The target is a fascin domain-containing protein from Sclerotiniaceae, and the binder is a minibinder of 67 residues.

Target sequence: MSFKVPEMSDAFEKDDTTSTTSIPTPTHSSIDDHFCETIDNAVPEPGGIFIIRKRGYGKVITLEDGNLQLKSSISEIGGCHWVCVEKNGWLGFRNCISGTYIEHDGRGKFYAKATRHKDYESFCVRKHPDGDYLLLTRHWSKLWKMDIKRSSDGLNELIETETGGTTWQFVKVI
Starting binder: MPEKPINEMTDEEFKEVLDKMPYLPPKIRKKLLKAKKEGDLKELKAVRKSYAKPPKWLEEGIKELEQ

Predicted complex (target, then binder):
Amino acid sequence: MSFKVPEMSDAFEKDDTTSTTSIPTPTHSSIDDHFCETIDNAVPEPGGIFIIRKRGYGKVITLEDGNLQLKSSISEIGGCHWVCVEKNGWLGFRNCISGTYIEHDGRGKFYAKATRHKDYESFCVRKHPDGDYLLLTRHWSKLWKMDIKRSSDGLNELIETETGGTTWQFVKVI
Amino acid sequence: MPEKPINEMTDEEFKEVLDKMPYLPPKIRKKLLKAKKEGDLKELKAVRKSYAKPPKWLEEGIKELEQ
Repeated sequence: MSFKVPEMSDAFEKDDTTSTTSIPTPTHSSIDDHFCETIDNAVPEPGGIFIIRKRGYGKVITLEDGNLQLKSSISEIGGCHWVCVEKNGWLGFRNCISGTYIEHDGRGKFYAKATRHKDYESFCVRKHPDGDYLLLTRHWSKLWKMDIKRSSDGLNELIETETGGTTWQFVKVI
Repeated sequence: MPEKPINEMTDEEFKEVLDKMPYLPPKIRKKLLKAKKEGDLKELKAVRKSYAKPPKWLEEGIKELEQ
């Protein structure tokens, strides 16, 4: 099982710096031909474009048919690319195609129809020990959390909860 | 935003539309250009799904391509 991995650092070679982070490296074996460059465990920061993924489900937050959904496939032209912006200290996530923002409705549901970044479209993030992030919503004077509700028919719905919450991986698109 | 349907735009006119989209990733830009150039109705309908209120250049273009 030869692996050249390392030294074959051909396309890889550009920066072998390693680091102190324990990189899991599932390895990019030498594939010089990547069509898309991403950073799998990025920090959600203003200016970046992200796919927002639920790691255990393999699903990403996607705008489709005017509704916000969790989808298993990442369409290169679909609605799963979100630019992170900031207004008055609050993050917002604006769809790269539609230009609308992820928002809650004050009653526990999420949409992405808003054309402005106001209270219901305001988020902050909290890093969780598992390495991913809680997405916290501005809910009046409190912070609620984005979570997933699974129905008995297997569908997954994004919901806003006061005490629950799940973690999200931010995959930065370069 | 131009009112001309996408299938009536030149490639350069559509590039100007795409240049006005904030933060459009290069790979998505490339796929949009290809879909316009080829009149790819399936891909254009996929783009429409990303909108709650699709722009007129897209809706009218899809309508004309379906004829």

Every structure and every verdict on binding here was computed, not measured in a laboratory.

The first mutant combined I28V, Y51F and A52K. In the starting design, the binder's I28, on helix 2, lay against the target's H81. Y51, in the loop after helix 3, sat against I97 and S98, and its side chain hydrogen-bonded to the backbone of I97. Its neighbour A52 only grazed G66 and K113. The triple mutant was far less likely to bind, by the model, and the starting design remained the running best. No reliable placement emerged, so new contacts cannot be read. Y51→F removed the hydroxyl needed for the hydrogen bond, which may have contributed, but the three effects cannot be separated here.

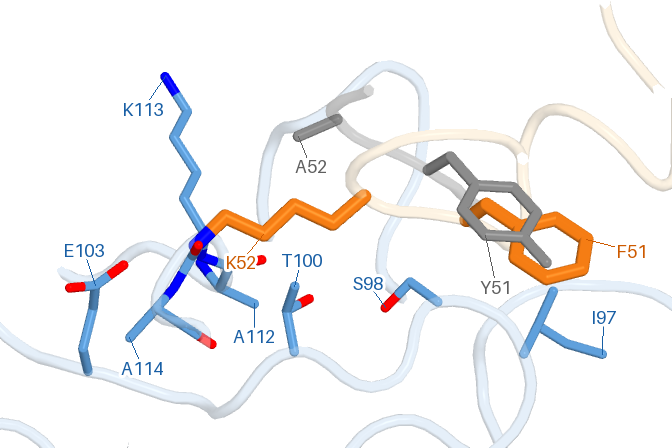
Close-up of Y51→F and A52→K near the target's I97, S98 and K113, with the old side chains in gray, the new ones in orange and the target's residues in blue, the mutant laid onto the earlier design's pose. Here and below, any dashes link polar atoms that lie close in one sampled model; some don't hold up in repeat predictions, and the text doesn't count them.

A52→K was then made alone, again replacing a small side chain that grazed the target's G66 and K113. It was strongly disfavored by the calculation, and the running best stood. Again the model settled on no dependable pose. A likely reason is that lysine brought bulk and a positive charge towards K113, which is also positive. This substitution was therefore enough by itself to cause a large predicted loss.

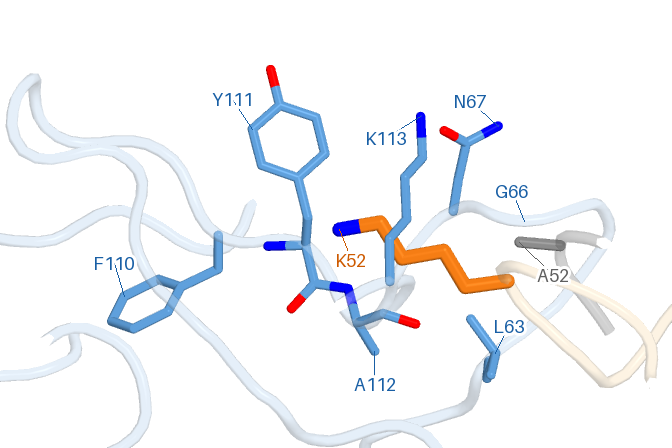
Close-up of A52→K near the target's G66 and K113, with the mutant laid onto the earlier design's pose.

The next mutant paired K49→N with Y51→Q. K49, near the end of helix 3, formed a salt bridge with the target's E64, and its backbone hydrogen-bonded to the backbone of D65. Y51 still held I97 and S98. The pair was inferior by the score, plainly though not drastically, and was dropped. Its pose was too uncertain to show what replaced those contacts. Asparagine is polar but uncharged, so it could not have kept the salt bridge, and glutamine has no aromatic ring; either loss may have mattered.

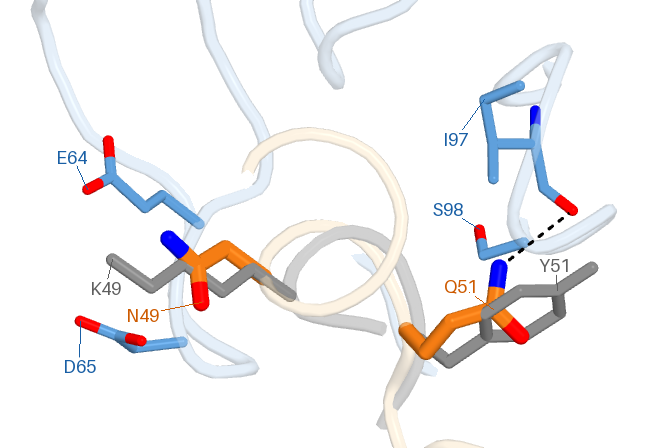
Close-up of K49→N and Y51→Q near the target's E64, D65, I97 and S98.

Y23→I, K31→R and Y51→L were tried together. Y23, in the loop before helix 2, lay against the target's I49 and V83. K31, on helix 2, touched E76 and I77 and formed a salt bridge with E76, while Y51 kept its place at I97 and S98. The modelled interface deteriorated severely, and the running best was unchanged. With no trustworthy pose, the contacts cannot assign blame. Arginine kept the positive charge, whereas two aromatic residues were lost, so those losses are the likelier cause.

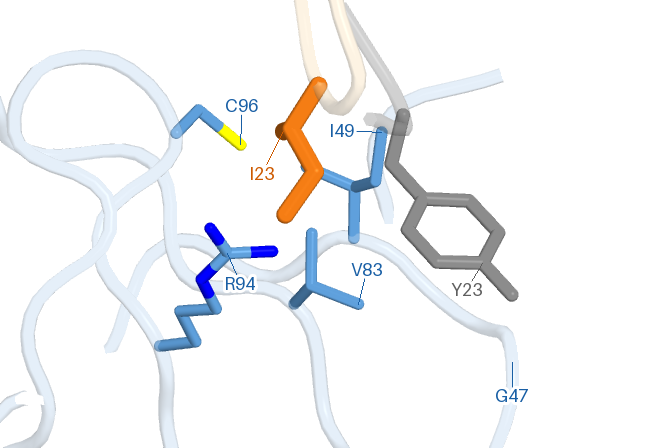
Close-up of Y23→I near the target's I49, V83, R94 and C96.

S50→A changed a single residue on helix 3. The serine's side chain hydrogen-bonded to the backbone of the target's G79 and rested against I97. The mutant was far more likely to bind, by the model, and became the running best, so A50 was carried forward. The binder shifted in the predicted pose. A50 stayed against I97, and its backbone hydrogen-bonded to the backbones of D65 and G66. Y23 now reached I97 and S98, its side chain hydrogen-bonding to the backbone of I97. Perhaps the smaller, nonpolar alanine allowed a closer fit that more than repaid the lost serine hydrogen bond.

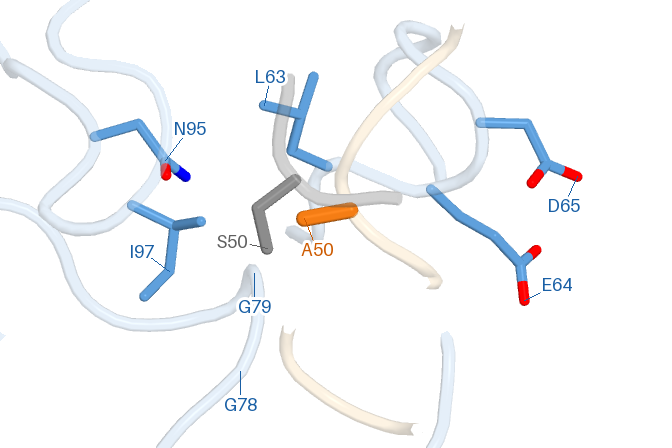
Close-up of S50→A near the target's D65, G79 and I97.

Y23→E tested the loop residue in its new setting, where the tyrosine touched R94, C96, I97, S98 and G99 as well as hydrogen-bonding to I97. The substitution was heavily disfavored by the calculation, and Y23 was kept. The pose moved, and E23 lay against V83 instead. Glutamate is charged and has no aromatic ring, so it probably made a poor partner for the nonpolar V83, and R94 nearby did not rescue it.

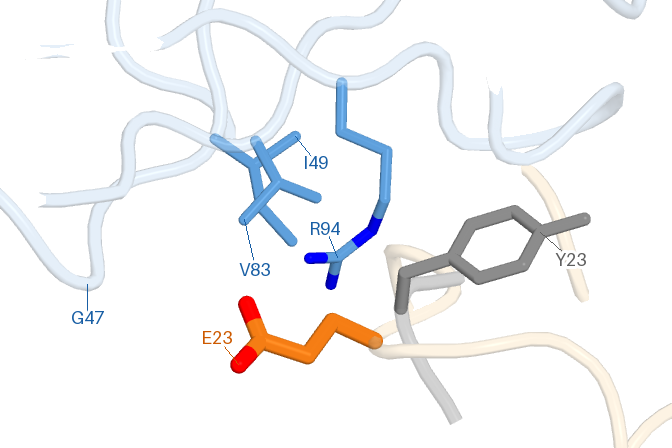
Close-up of Y23→E near the target's I49, V83 and R94, with the old binder laid onto the new pose.

Y23→G came with R29→K. The tyrosine's contacts were those just described, while R29, on helix 2, had no steady contact with the target. This mutant was inferior by the score, by a clear margin, and neither change was kept. G23 only brushed V83 and R94, and K29 remained without a steady contact. Glycine has no side chain to fill the space the tyrosine had occupied, which probably explains most of the loss, though the pairing leaves some doubt.

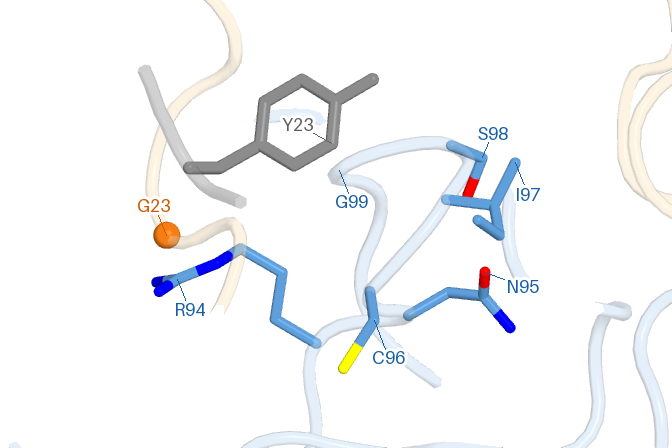
Close-up of Y23→G near the target's R94, I97, S98 and G99.

Y23→M replaced the same tyrosine with a long, flexible, nonpolar side chain. By the model, this mutant was much less likely to bind, and the running best held. M23 sat against V83 and lost the tyrosine's contacts around I97. Farther away, the binder's E43, on helix 3, lost its side-chain hydrogen bonds to the backbones of E76 and I77. Nonpolar character alone evidently did not replace an aromatic ring that could also hydrogen-bond.

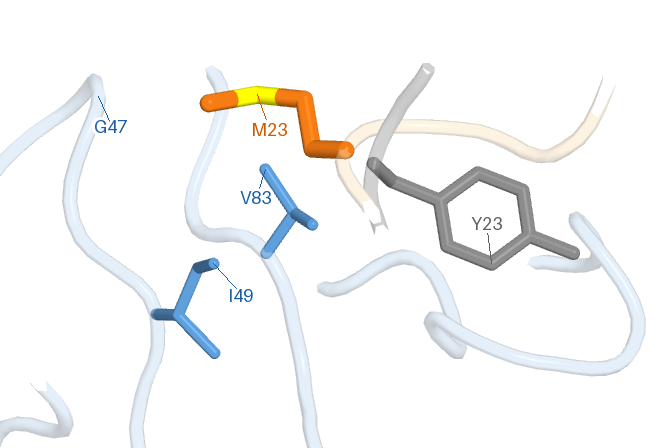
Close-up of Y23→M near the target's I49 and V83, with the old binder laid onto the new pose.

L32→V, K42→R and K49→I were combined. L32, on helix 2, lay against the target's I77; K42, on helix 3, had no steady contact; and K49 still paired with E64. The calculation rated the mutant far below the running best, which was retained. No placement was dependable enough to interpret. Isoleucine cannot form a salt bridge, so the loss at K49 is a reasonable suspect, though not an isolated one.

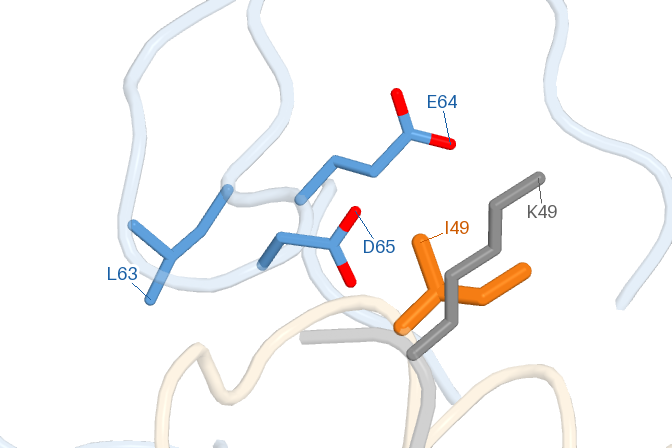
Close-up of K49→I near the target's E64 and D65, with the mutant laid onto the earlier design's pose.

Y23→W, L24→I and L32→V formed the next mutant. Y23 held the ground around R94 and I97, L24 beside it only grazed C96, and L32 touched I77. The modelled interface improved clearly, and all three substitutions were carried forward. W23 touched R94, S98 and G99, and its side chain kept a hydrogen bond to the backbone of I97. I24 grazed C96 and I97, while V32 stayed against I77. Tryptophan offers a larger aromatic surface and can still hydrogen-bond, a plausible source of the gain, but the three contributions were not separated.

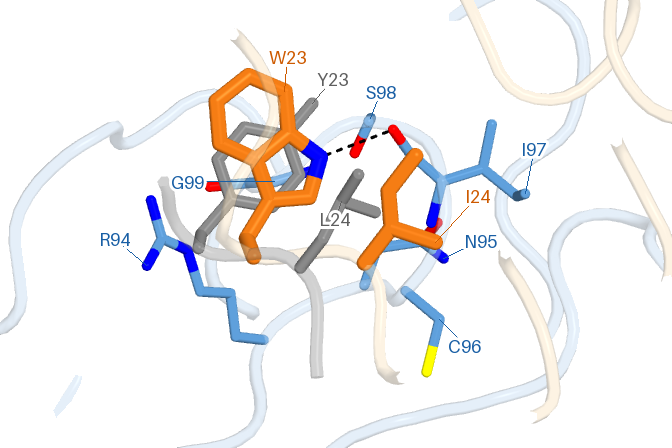
Close-up of Y23→W and L24→I near the target's R94, C96, I97, S98 and G99.

A50→K returned to the helix 3 position where alanine rested against the target's I97. The result was a severe predicted loss, and A50 remained. The model offered no firm pose. Lysine is long and charged, and it probably could not be accommodated where the small alanine had fitted.

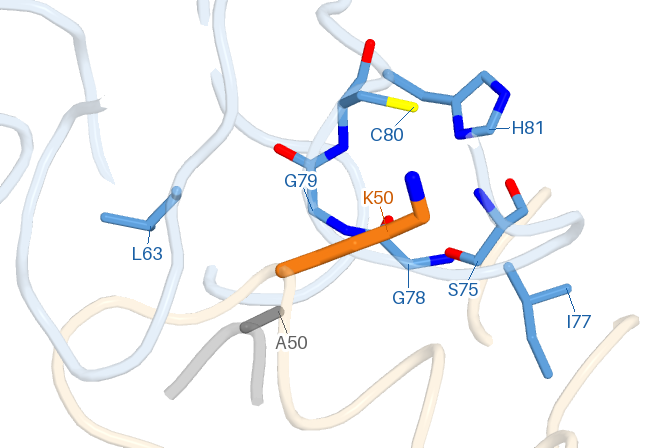
Close-up of A50→K near the target's I77, G78, G79 and H81, with the mutant laid onto the earlier design's pose.

I24→F, R48→Y and K49→L were then introduced together. I24 grazed C96 and I97, R48 on helix 3 had no steady contact, and K49 held its salt bridge with E64. The mutant was far inferior by the score and was set aside. Its contacts could not be resolved. Leucine, like isoleucine, has no charge to offer E64, which may account for part of the loss; the two added aromatic residues may also have contributed.

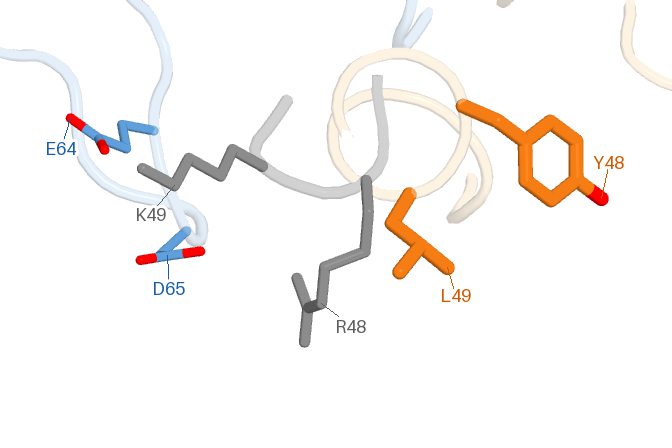
Close-up of R48→Y and K49→L near the target's E64 and D65, with the mutant laid onto the earlier design's pose.

K27→R and K30→H both fell on helix 2. K27 lay against the target's I174, its side chain hydrogen-bonding to that residue's backbone, while K30 had no steady contact. The pair was disfavored by the calculation, plainly but not extremely, and both lysines stayed. R27 kept the same contact and hydrogen bond, and H30 still touched nothing steadily. The listed contacts therefore do not explain the loss.

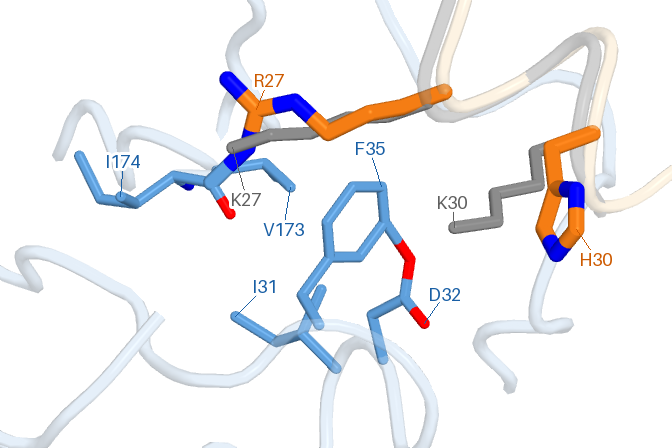
Close-up of K27→R and K30→H near the target's F35, V173 and I174.

P25→V and V47→S were made together. P25, in the loop before helix 2, lay against I49, V83 and C96; V47, on helix 3, lay against I77. This mutant was more likely to bind, by the model, by a clear margin, and both substitutions were carried forward. V25 kept only I49 of its former contacts. S47 stayed against I77 and added a side-chain hydrogen bond to that residue's backbone. That bond, which valine's side chain cannot make, may have helped, but the pair does not show which change mattered more.

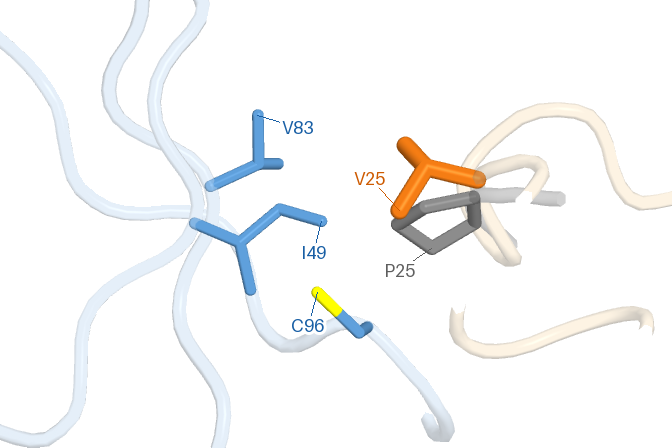
Close-up of P25→V near the target's I49, V83 and C96.

E43→A was joined with A50→E. E43, on helix 3, touched S75, E76 and I77, and its side chain hydrogen-bonded to the backbones of E76 and I77; A50 rested against I97. The modelled interface deteriorated sharply, and the running best was untouched. No pose could be relied upon. Alanine cannot make E43's side-chain hydrogen bonds, and glutamate, like lysine before it, put a larger, charged group at position 50. Either could have caused the loss.

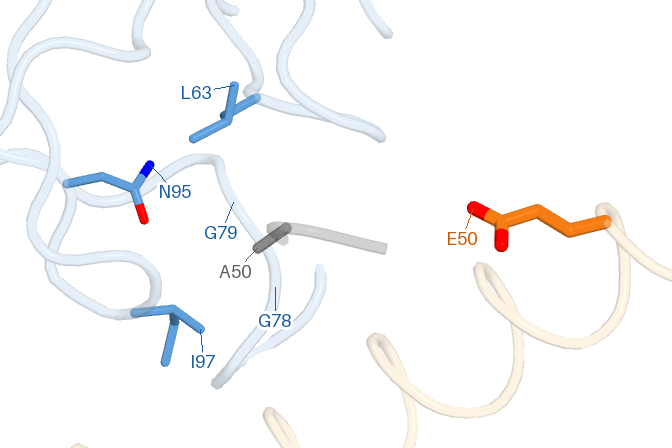
Close-up of A50→E near the target's G78, G79 and I97, with the mutant laid onto the earlier design's pose.

A52→G removed the small side chain that grazed the target's G66. The mutant was far less likely to bind, by the model, and A52 was retained. Again, there was no dependable pose. So slight a contact hardly explains so large a loss; glycine's greater backbone flexibility may have unsettled the loop.

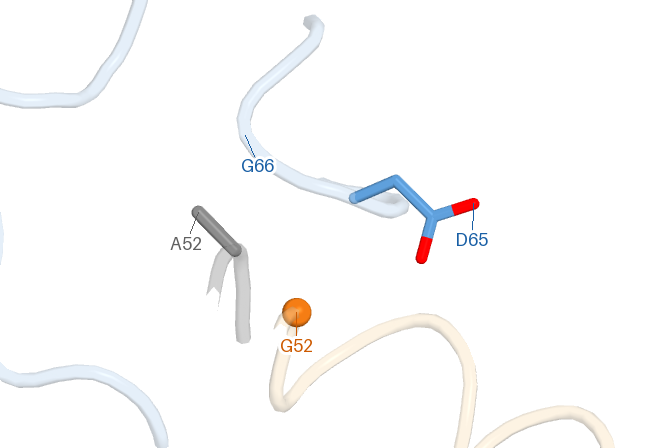
Close-up of A52→G near the target's D65 and G66, with the mutant laid onto the earlier design's pose.

The overall best was therefore the design carrying Y23→W, L24→I, P25→V, L32→V, V47→S and S50→A, which was far superior to the starting design by the score.

Final binder: MPEKPINEMTDEEFKEVLDKMPWIVPKIRKKVLKAKKEGDLKELKASRKAYAKPPKWLEEGIKELEQ

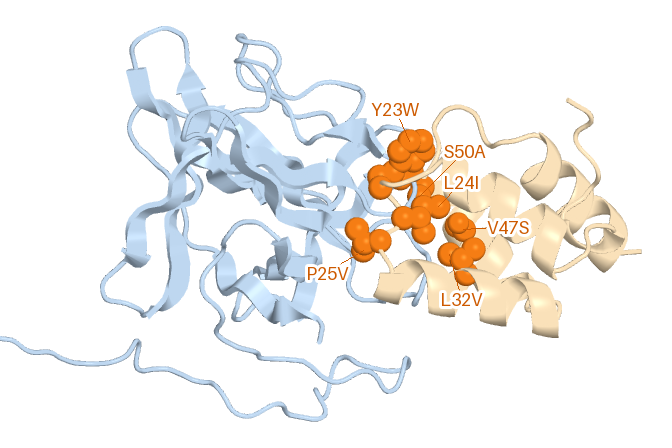
The whole final complex, with the target in pale blue, the binder in pale orange and the side chains that differ from the start shown as orange spheres.

For this target, the predictions favor a binder with a large aromatic residue at position 23 that can also hydrogen-bond to the backbone of I97. Tryptophan appeared in an improved mutant, tyrosine served well before it, and glutamate and methionine each failed alone. Position 50 favors small, nonpolar alanine: it beat serine in isolation, lysine failed alone, and glutamate failed in company. Position 52 also favors alanine, since both lysine and glycine brought large predicted losses.

Other lessons are less certain. K49 is best kept for its salt bridge with E64, as every mutant that replaced it with an uncharged residue lost ground, though always alongside other changes. Y51 is likewise best left as an aromatic residue with a hydroxyl, and E43 as a partner for the backbones of E76 and I77. Serine at position 47 and valines at 25 and 32 suit the modelled interface, but their separate worth is unknown. K27 is the safer choice near I174, for reasons the contacts do not reveal. Above all, the predictions advise against bulk or charge at position 50, and against giving up the aromatic ring at position 23.